Client: Which surface of the target does this antibody Fv cover?

Consultant: It covers a largely helical, highly charged patch and the neighbouring loops on the mRNA interferase RelE/StbE from Chromatiaceae. All structures and binding outcomes here are computed, not measured.

Client: The target sequence is: MAHYQLKLHKDAAKFLRSLPARMRDRVRDKLDMLMDNPHDMQRLDVKPMVGENGLWRLRVGSIRLIYEVQEHYLVIYVVTAGNRGDVYKKRG

The starting design is: VH: EVKLQESGGGLVQPGGSMKLSCVASGFTFSNAWMSWVRQSPEKGLEWVAEIQNKRNNYATHYAESVKGKFIISRDDSKSRLYLQMNSLRAEDTGIYYCVLNGKGPEEPSYWGQGTSVTVSS VL: DIQLTQSPAFMAASPGEKVTITCSVSSSVSTDLLHWYQQKSETSPKPWIYGASNLVSGVPVRFSGSGSGTSYSLTISSMEAEDAATYYCQQLQSYPLTFGGGTKLEIK

In silico complex, binder last:
């Protein structure tokens, strides 16, 4: 399997830094699994987002990470991260 | 099917040492975060220590009451969790459980049957 | 440290009665990381409810869990004799991973 590089939008990174340390470590553990296979529906709670241009959602408990997979660059780009209701709000 | 089996408990004198072991099966042990929890009539359930998986550099955390005298460790090749207990005192008496910690809402925590530790002269 | 206070410490209920056990948490905890255990005499605690509201496989549907933030509850819609046990809550958000003091539930 290809190994992807992980990149985060600065707002997603800020959200993850705000988590309690143990929860942040849990999210990191899941992101490492995502980097092995960004579409691994057997090991990860991931789904494509309906009506969203190639965006996917990773769920870690109440935390949602919205990402896209840039196959040409082998990059997973996390567009936004937040709690359940907050992740669907866009800044701007 | 998650199975956890503790061993190594028994009677020990104050100041003594003891090493507990837990054999795990029914899940991918190397991905798991593992804890020890003890239970006594006086203190109820008390979390003792946790060791995270290899991806998290086997990071360890301890309850303040055991910090500096207990050492949690694991051997992923054998699917075993360990607890080295040193400088034991009467207050360390209890039933010690091996615990597979859930990582989120879809992963409940599972417990072994426990091993009894008695610190008495 | 996050302290969990269970209420009541002891409760007796008649068959068919609705039972509610509470777990008050000294600072906000994610629902994902609040678990309940059932322990019967001389056995180890069994996972019962995880992530505040998800029943472990094999747990009767008369059990439910709810809550968020600092207040959580376990409810039995209709008490049965086999439900007599001690129930514990635990938070797994922050070290130390603390437990409540337990609620001993007896059948009348």
């Amino acid at each position: 399997m290809a190994h992807y590089q992980l990149k985060l939008h600065k707002d997603a990174a800020k959200f993850l830094r705000s988590l309690p340390a143990r929860m942040r470590d849990r999210v990191r553990d899941k992101l490492d699994m995502l980097m092995d296979n960004p579409h691994d529906m057997q090991r990860l709670d991931v789904k494509p987002m309906v009506g969203e241009n190639g965006l996917w959602r990773l769920r870690v408990g109440s935390i949602r990470l919205i990402y896209e997979v840039q196959e040409h660059y082998l990059v997973i780009y996390v567009v936004t991260a937040g709690n359940r209701g907050d992740v669907y709000k866009k800044r701007g | 099917e998650v199975k956890l089996q503790e061993s190594g408990g028994g009677l020990v004198q104050p100041g003594g040492s003891m090493k507990l072991s837990c054999v795990a099966s029914g899940f991918t042990f190397s991905n798991a975060w593992m804890s020890w929890v003890r239970q006594s009539p006086e203190k109820g359930l008390e979390w003792v220590a946790e060791i995270q998986n290899k991806r998290n550099n086997y990071a360890t955390h301890y309850a303040e009451s055991v910090k500096g005298k207990f050492i949690i460790s694991r051997d992923d090749s054998k699917s075993r969790l360990y607890l080295q207990m040193n400088s034991l005192r009467a207050e360390d008496t209890g039933i010690y459980y091996c615990v597979l910690n859930g990582k989120g809402p879809e992963e409940p925590s599972y417990w072994g049957q426990g091993t009894s530790v008695t610190v008495s002269s | 440290d996050i302290q969990l206070t269970q209420s009541p410490a002891f409760m007796a209920a008649s068959p068919g009665e609705k039972v509610t056990i509470t777990c008050s948490v000294s600072s906000s905890v994610s629902t994902d990381l609040l678990h309940w255990y059932q322990q019967k005499s001389e056995t180890s605690p069994k996972p019962w409810i995880y992530g505040a509201s998800n029943l472990v496989s094999g747990v009767p549907v008369r059990f439910s869990g709810s809550g968020s933030g600092t207040s959580y509850s376990l409810t039995i819609s209709s008490m049965e004799a086999e439900d007599a046990a001690t129930y514990y809550c635990q938070q797994l958000q922050s070290y130390p991973l603390t437990f409540g003091g337990g609620t001993k539930l007896e059948i009348k």

I call the heavy and light chains HC and LC, number each sequentially, and call the running best the template. What does LC Ser94 to Asn do?

Consultant: It ranks about the same, so the template stands. This CDR-L3 serine only grazes target Pro20, and asparagine adds just a brush with Ala21.

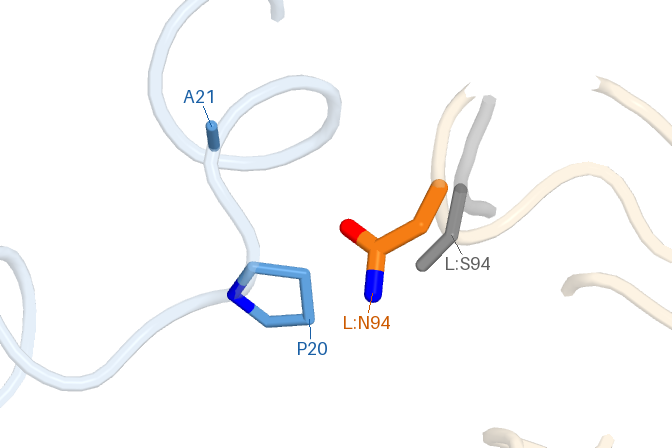
LC Ser94 to Asn beside target Pro20 and Ala21, with the old side chain gray, the new one orange and target residues blue. Dashes in these pictures mark polar contacts in a single prediction; only those that persist from model to model count as bonds in the text.

Client: And next door, LC Gln93 to Met?

Consultant: That is predicted to boost binding and becomes the template. Glutamine rests against target Pro20, while methionine reaches Met23 too, probably suiting this nonpolar spot better. Elsewhere, LC Ser30 gains a hydrogen bond to target Ser62, and HC Arg55 leaves target Asp32.

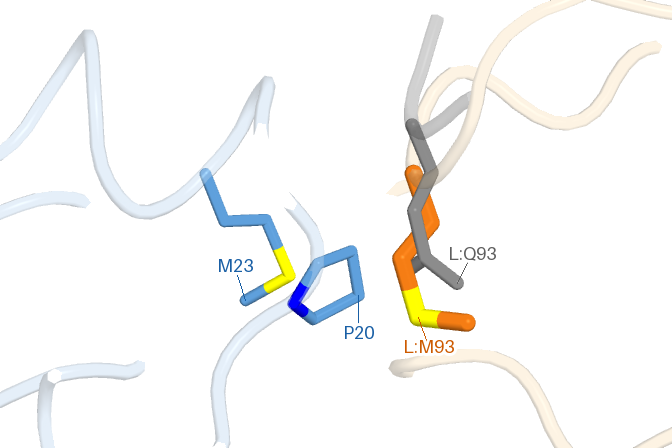
LC Gln93 to Met with target Pro20 and Met23.

Client: What about HC Asn31 to Phe, in CDR-H1?

Consultant: It ranks worse and is dropped. Asparagine has no stable contact, and the ring merely skims target Arg43, while the bond from LC Ser30 to target Ser62 disappears. The large hydrophobic group seems to find little to bury against.

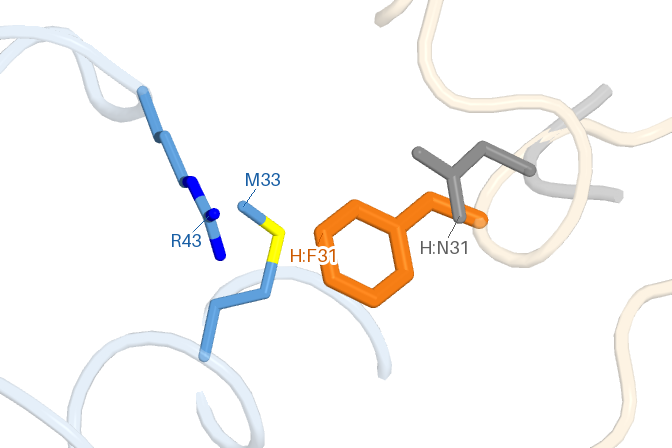
HC Asn31 to Phe with target Met33 and Arg43.

Client: How does HC Lys103 to Glu fare, in CDR-H3?

Consultant: It ranks better and is carried forward. In the template, lysine hardly reaches target Arg26 and Lys30, both positive like itself. Glutamate forms salt bridges with Arg22 and Arg26 and lies against the latter, so complementary charge is the likely gain. HC Arg55 also switches its salt bridge from target Asp36 to Asp29, and HC Asn56 bonds to the backbone of target Asp25.

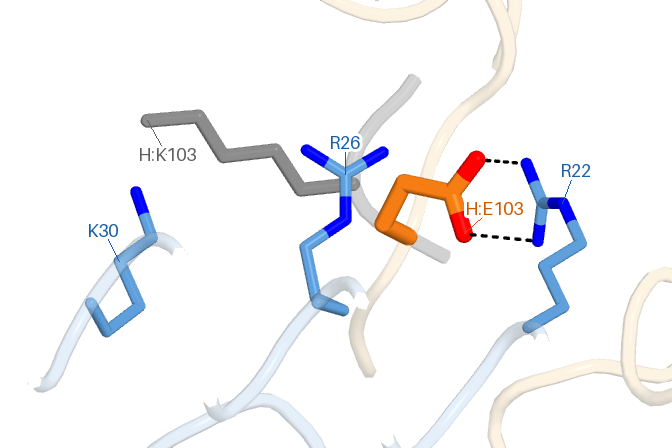
HC Lys103 to Glu with target Arg22, Arg26 and Lys30.

Client: What happens with LC Tyr95 to Asn?

Consultant: Predicted binding diminishes sharply, so tyrosine stays. Its CDR-L3 ring lies against target Arg22, which the shorter asparagine scarcely reaches. HC Gln52 also loses target Asp25, and HC Arg55 its bridge to Asp29, suggesting that the ring steadies the wider interface.

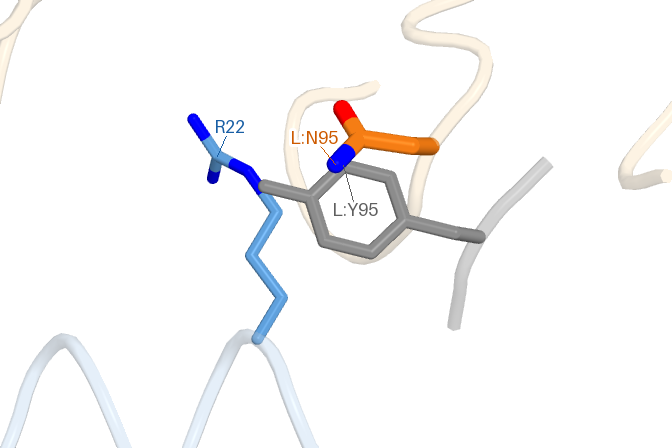
LC Tyr95 to Asn with target Arg22.

Client: Suppose one step combines HC Gln52 to Ile and LC Ser94 to Glu?

Consultant: The pair ranks far worse and is discarded. No reliable bound arrangement emerges. In CDR-H2, Gln52 touches and hydrogen-bonds to target Asp25, a bond isoleucine cannot make, while glutamate puts a charge near target Pro20. Either could be responsible.

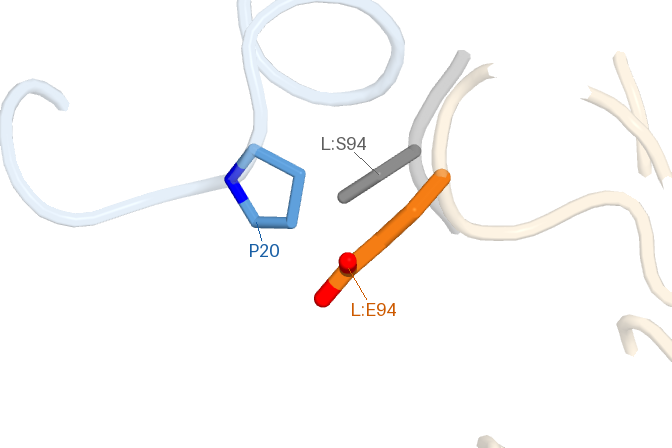
LC Ser94 to Glu with target Pro20.

Client: And HC Pro105 to Ser together with LC Leu92 to Gln?

Consultant: Together they are predicted to boost binding, and both enter the template. Serine gives up proline's contact with target Gly61, while glutamine keeps leucine's backbone hydrogen bond to target Arg22. HC Glu103 trades its Arg22 bridge and Arg26 packing for a bridge to target Lys30, and HC Glu106 nears the like-charged target Asp45. These contacts don't clearly explain the gain, and neither substitution can be credited alone.

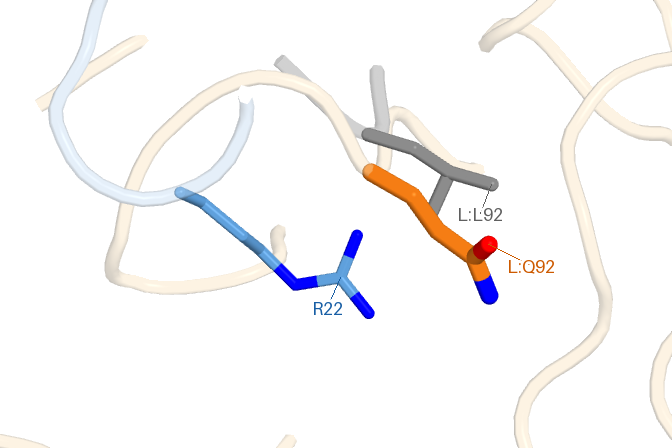
LC Leu92 to Gln with target Arg22.

Client: What does HC Glu50 to Tyr do, in CDR-H2?

Consultant: It ranks far worse, so glutamate remains. The salt bridge to target Arg22 needs an acid, and with a bulky neutral ring there, the binder has no dependable placement. Lost charge or crowding could explain that.

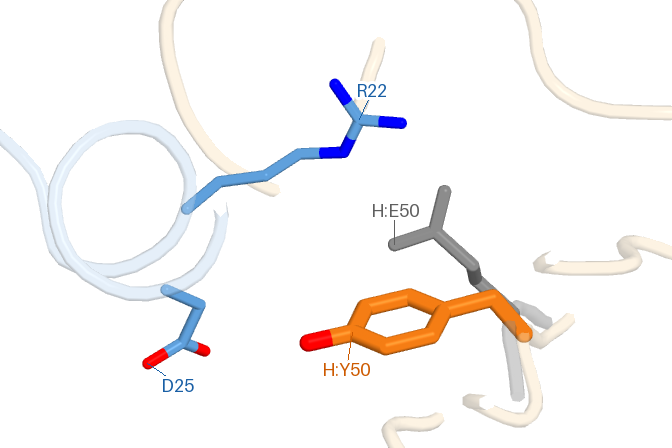
HC Glu50 to Tyr, overlaid on the template's pose, with target Arg22 and Asp25.

Client: How about HC Asn57 to Asp, in the same loop?

Consultant: The ranking is essentially unchanged, and so is the template. Asparagine has no lasting contact, whereas aspartate bridges to target Arg28. An exposed salt bridge may barely repay the cost of displacing water.

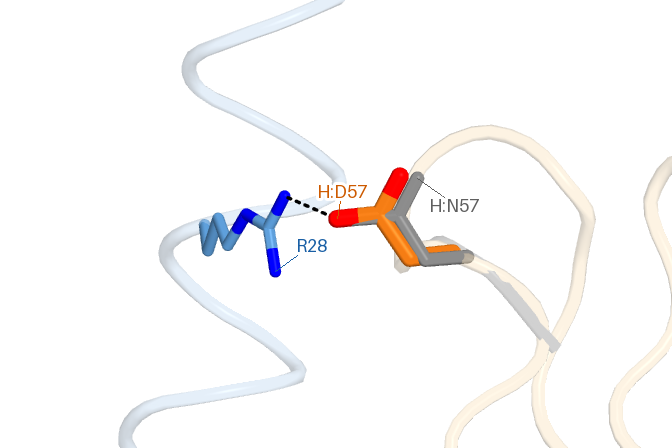
HC Asn57 to Asp with target Arg28.

Client: And LC Ser30 to Arg, in CDR-L1?

Consultant: It ranks level with the template and isn't adopted. Arginine keeps serine's hydrogen bond to target Ser62, adds one to Asn83 and leans on Met23. LC Asp32 also bonds to Ser62, and HC Glu103 regains its packing against target Arg26. Why these additions bring no advantage is unclear.

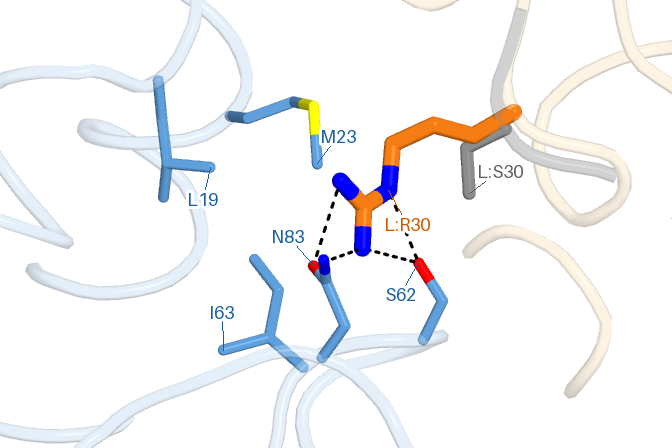
LC Ser30 to Arg with target residues including Met23, Ser62 and Asn83.

Client: What about HC Asn57 to Gln?

Consultant: Predicted binding holds steady, and asparagine stays. Neither amide engages the target consistently, so this position appears to tolerate modest polar changes.

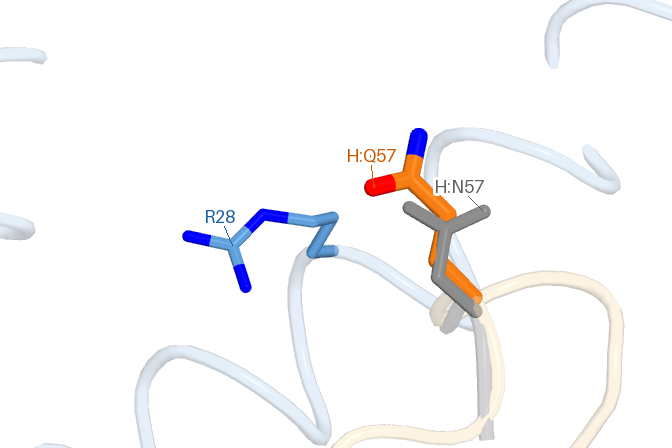
HC Asn57 to Gln with target Arg28.

Client: What comes of LC Ser30 to Gly with LC Leu97 to Ser?

Consultant: This step is predicted to diminish binding and is set aside. Glycine loses the hydrogen bond to target Ser62, and the small serine in CDR-L3 loses leucine's packing against target Arg22. Their separate costs are unknown.

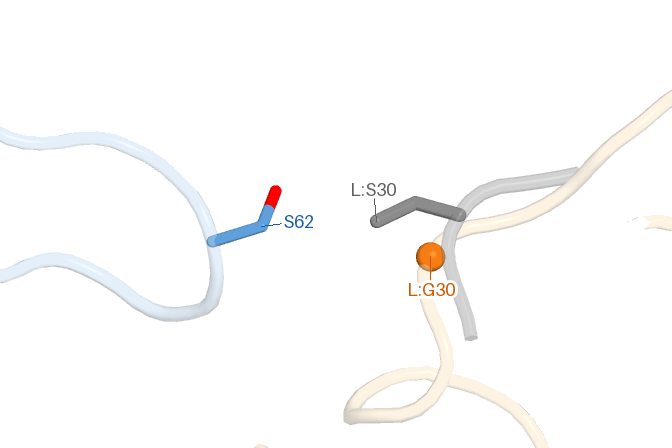
LC Ser30 to Gly with target Ser62.

Client: And LC Ser94 to Leu?

Consultant: It ranks far worse, with no convincing complex, so serine is kept. Serine's faint contact with target Pro20 doesn't explain such a drop. Since asparagine is tolerated in the starting design, leucine's hydrophobicity or shape may disturb the loop.

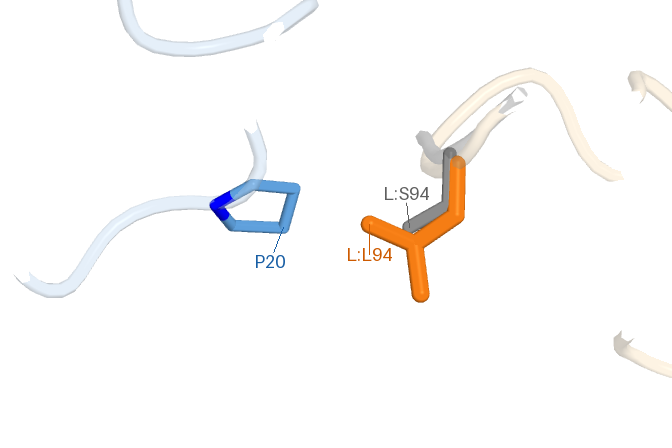
LC Ser94 to Leu, overlaid on the template's pose, with target Pro20.

Client: How does HC Asn53 to Leu do, in CDR-H2?

Consultant: Predicted binding diminishes, and the template is retained. Asparagine hydrogen-bonds to target Asp29, which leucine only brushes. HC Asn56 also loses its hold on target Asp25 and Asp29, so the amide probably supports a polar network.

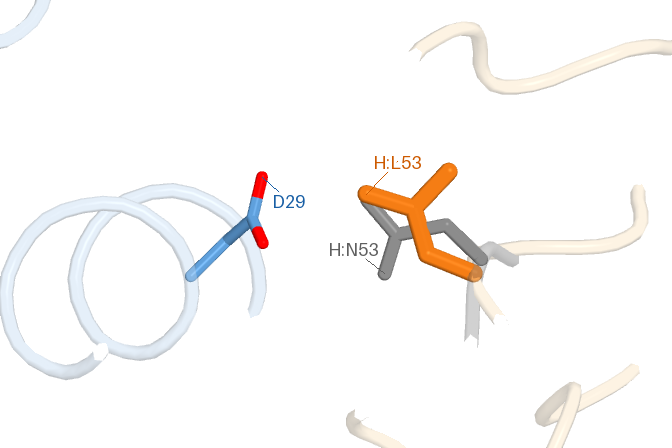
HC Asn53 to Leu with target Asp29.

Client: What about HC Arg55 to Lys, also in CDR-H2?

Consultant: It ranks far worse and isn't kept. Arginine bridges to target Asp29 and rests on Met33, despite the nearby positive Arg43. With lysine, the docking becomes uncertain. Charge alone seems insufficient, and arginine's reach and flat, multiply bonding tip may matter.

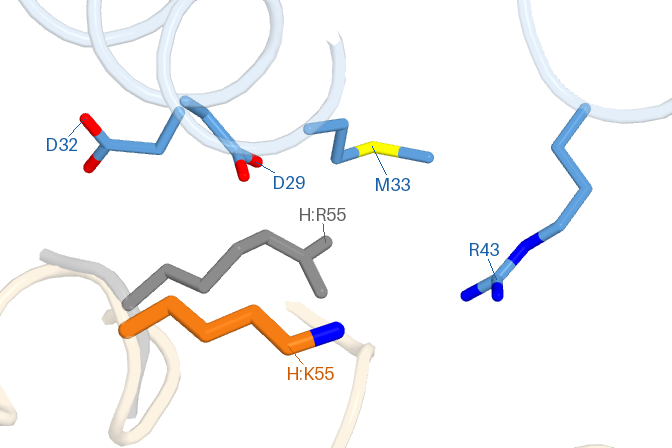
HC Arg55 to Lys, overlaid on the template's pose, with target Asp29, Asp32, Met33 and Arg43.

Client: And HC Glu103 to Lys alongside LC Gln92 to Lys?

Consultant: Predicted binding diminishes greatly, and neither is adopted. No trustworthy arrangement is found. Glu103 bridges to target Lys30 and Gln92 bonds through its backbone to target Arg22, so both lysines would face positive residues. Repulsion is plausible, but earlier templates do dock with Lys103, so it can't take all the blame.

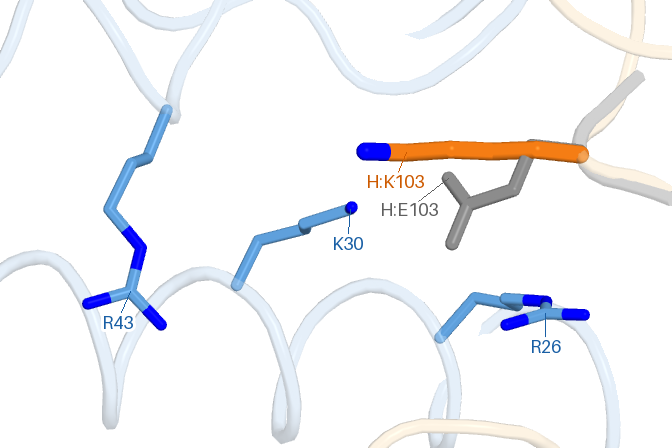
HC Glu103 to Lys, overlaid on the template's pose, with target Arg26, Lys30 and Arg43.

Client: What does HC Trp33 to Tyr do, in CDR-H1?

Consultant: It ranks far worse, so tryptophan stays. Tryptophan spans target Arg22, Asp25 and Arg26 and hydrogen-bonds to Asp29. Tyrosine keeps only the Arg26 and Asp29 contacts, while HC Arg55 loses its salt bridge and HC Asn56 its hold on the helix. The broader double ring appears necessary.

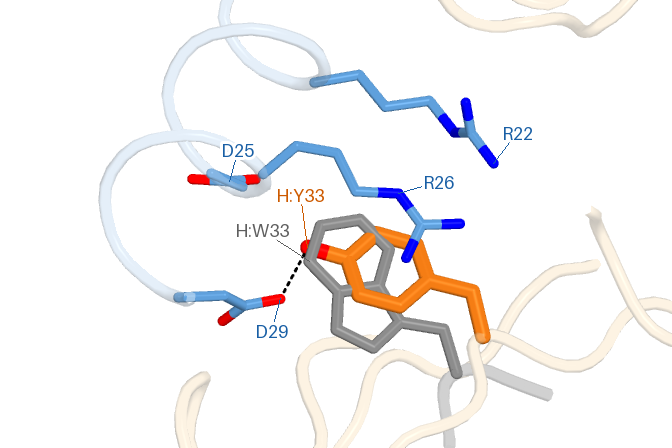
HC Trp33 to Tyr with target Arg22, Asp25, Arg26 and Asp29.

Client: Which design is best overall?

Consultant: The template with HC Glu103 and Ser105 plus LC Gln92 and Met93. It ranks far better than the start, with a confidently predicted interface.

Its sequence is: VH: EVKLQESGGGLVQPGGSMKLSCVASGFTFSNAWMSWVRQSPEKGLEWVAEIQNKRNNYATHYAESVKGKFIISRDDSKSRLYLQMNSLRAEDTGIYYCVLNGEGSEEPSYWGQGTSVTVSS VL: DIQLTQSPAFMAASPGEKVTITCSVSSSVSTDLLHWYQQKSETSPKPWIYGASNLVSGVPVRFSGSGSGTSYSLTISSMEAEDAATYYCQQQMSYPLTFGGGTKLEIK

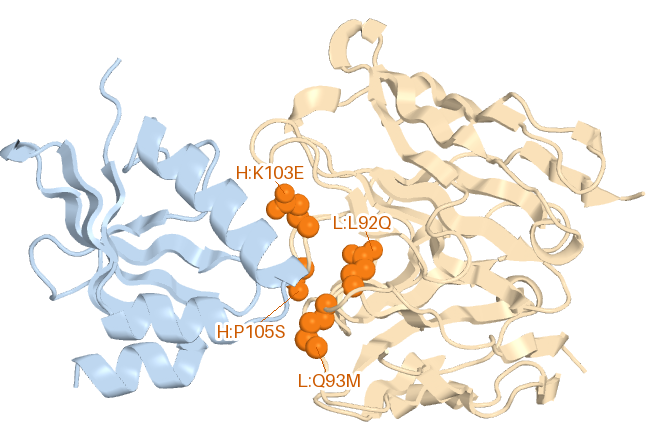
The final complex, with the target pale blue, the binder pale orange and side chains differing from the start as orange spheres.

Client: So what does this target want from a binder?

Consultant: The predictions favor enclosing target Arg22 with an acid at HC Glu50, broad aromatics at HC Trp33 and LC Tyr95, and probably the nonpolar LC Leu97. They favor hydrogen-bond donors facing target Asp25 and Asp29, notably HC Asn53 and Arg55, with Gln52 and Asn56 alongside. An acid at HC position 103 suits the basic stretch around target Arg26 and Lys30, and LC Met93 suits nonpolar target Pro20 and Met23.

They argue against shrinking those aromatics, removing the acids, swapping HC Arg55 for lysine, or placing bulky hydrophobic residues at HC positions 31 and 53 or LC position 94. Extra contacts from HC position 57 or LC position 30 bring no predicted gain, so preserving the network around the target helix comes first.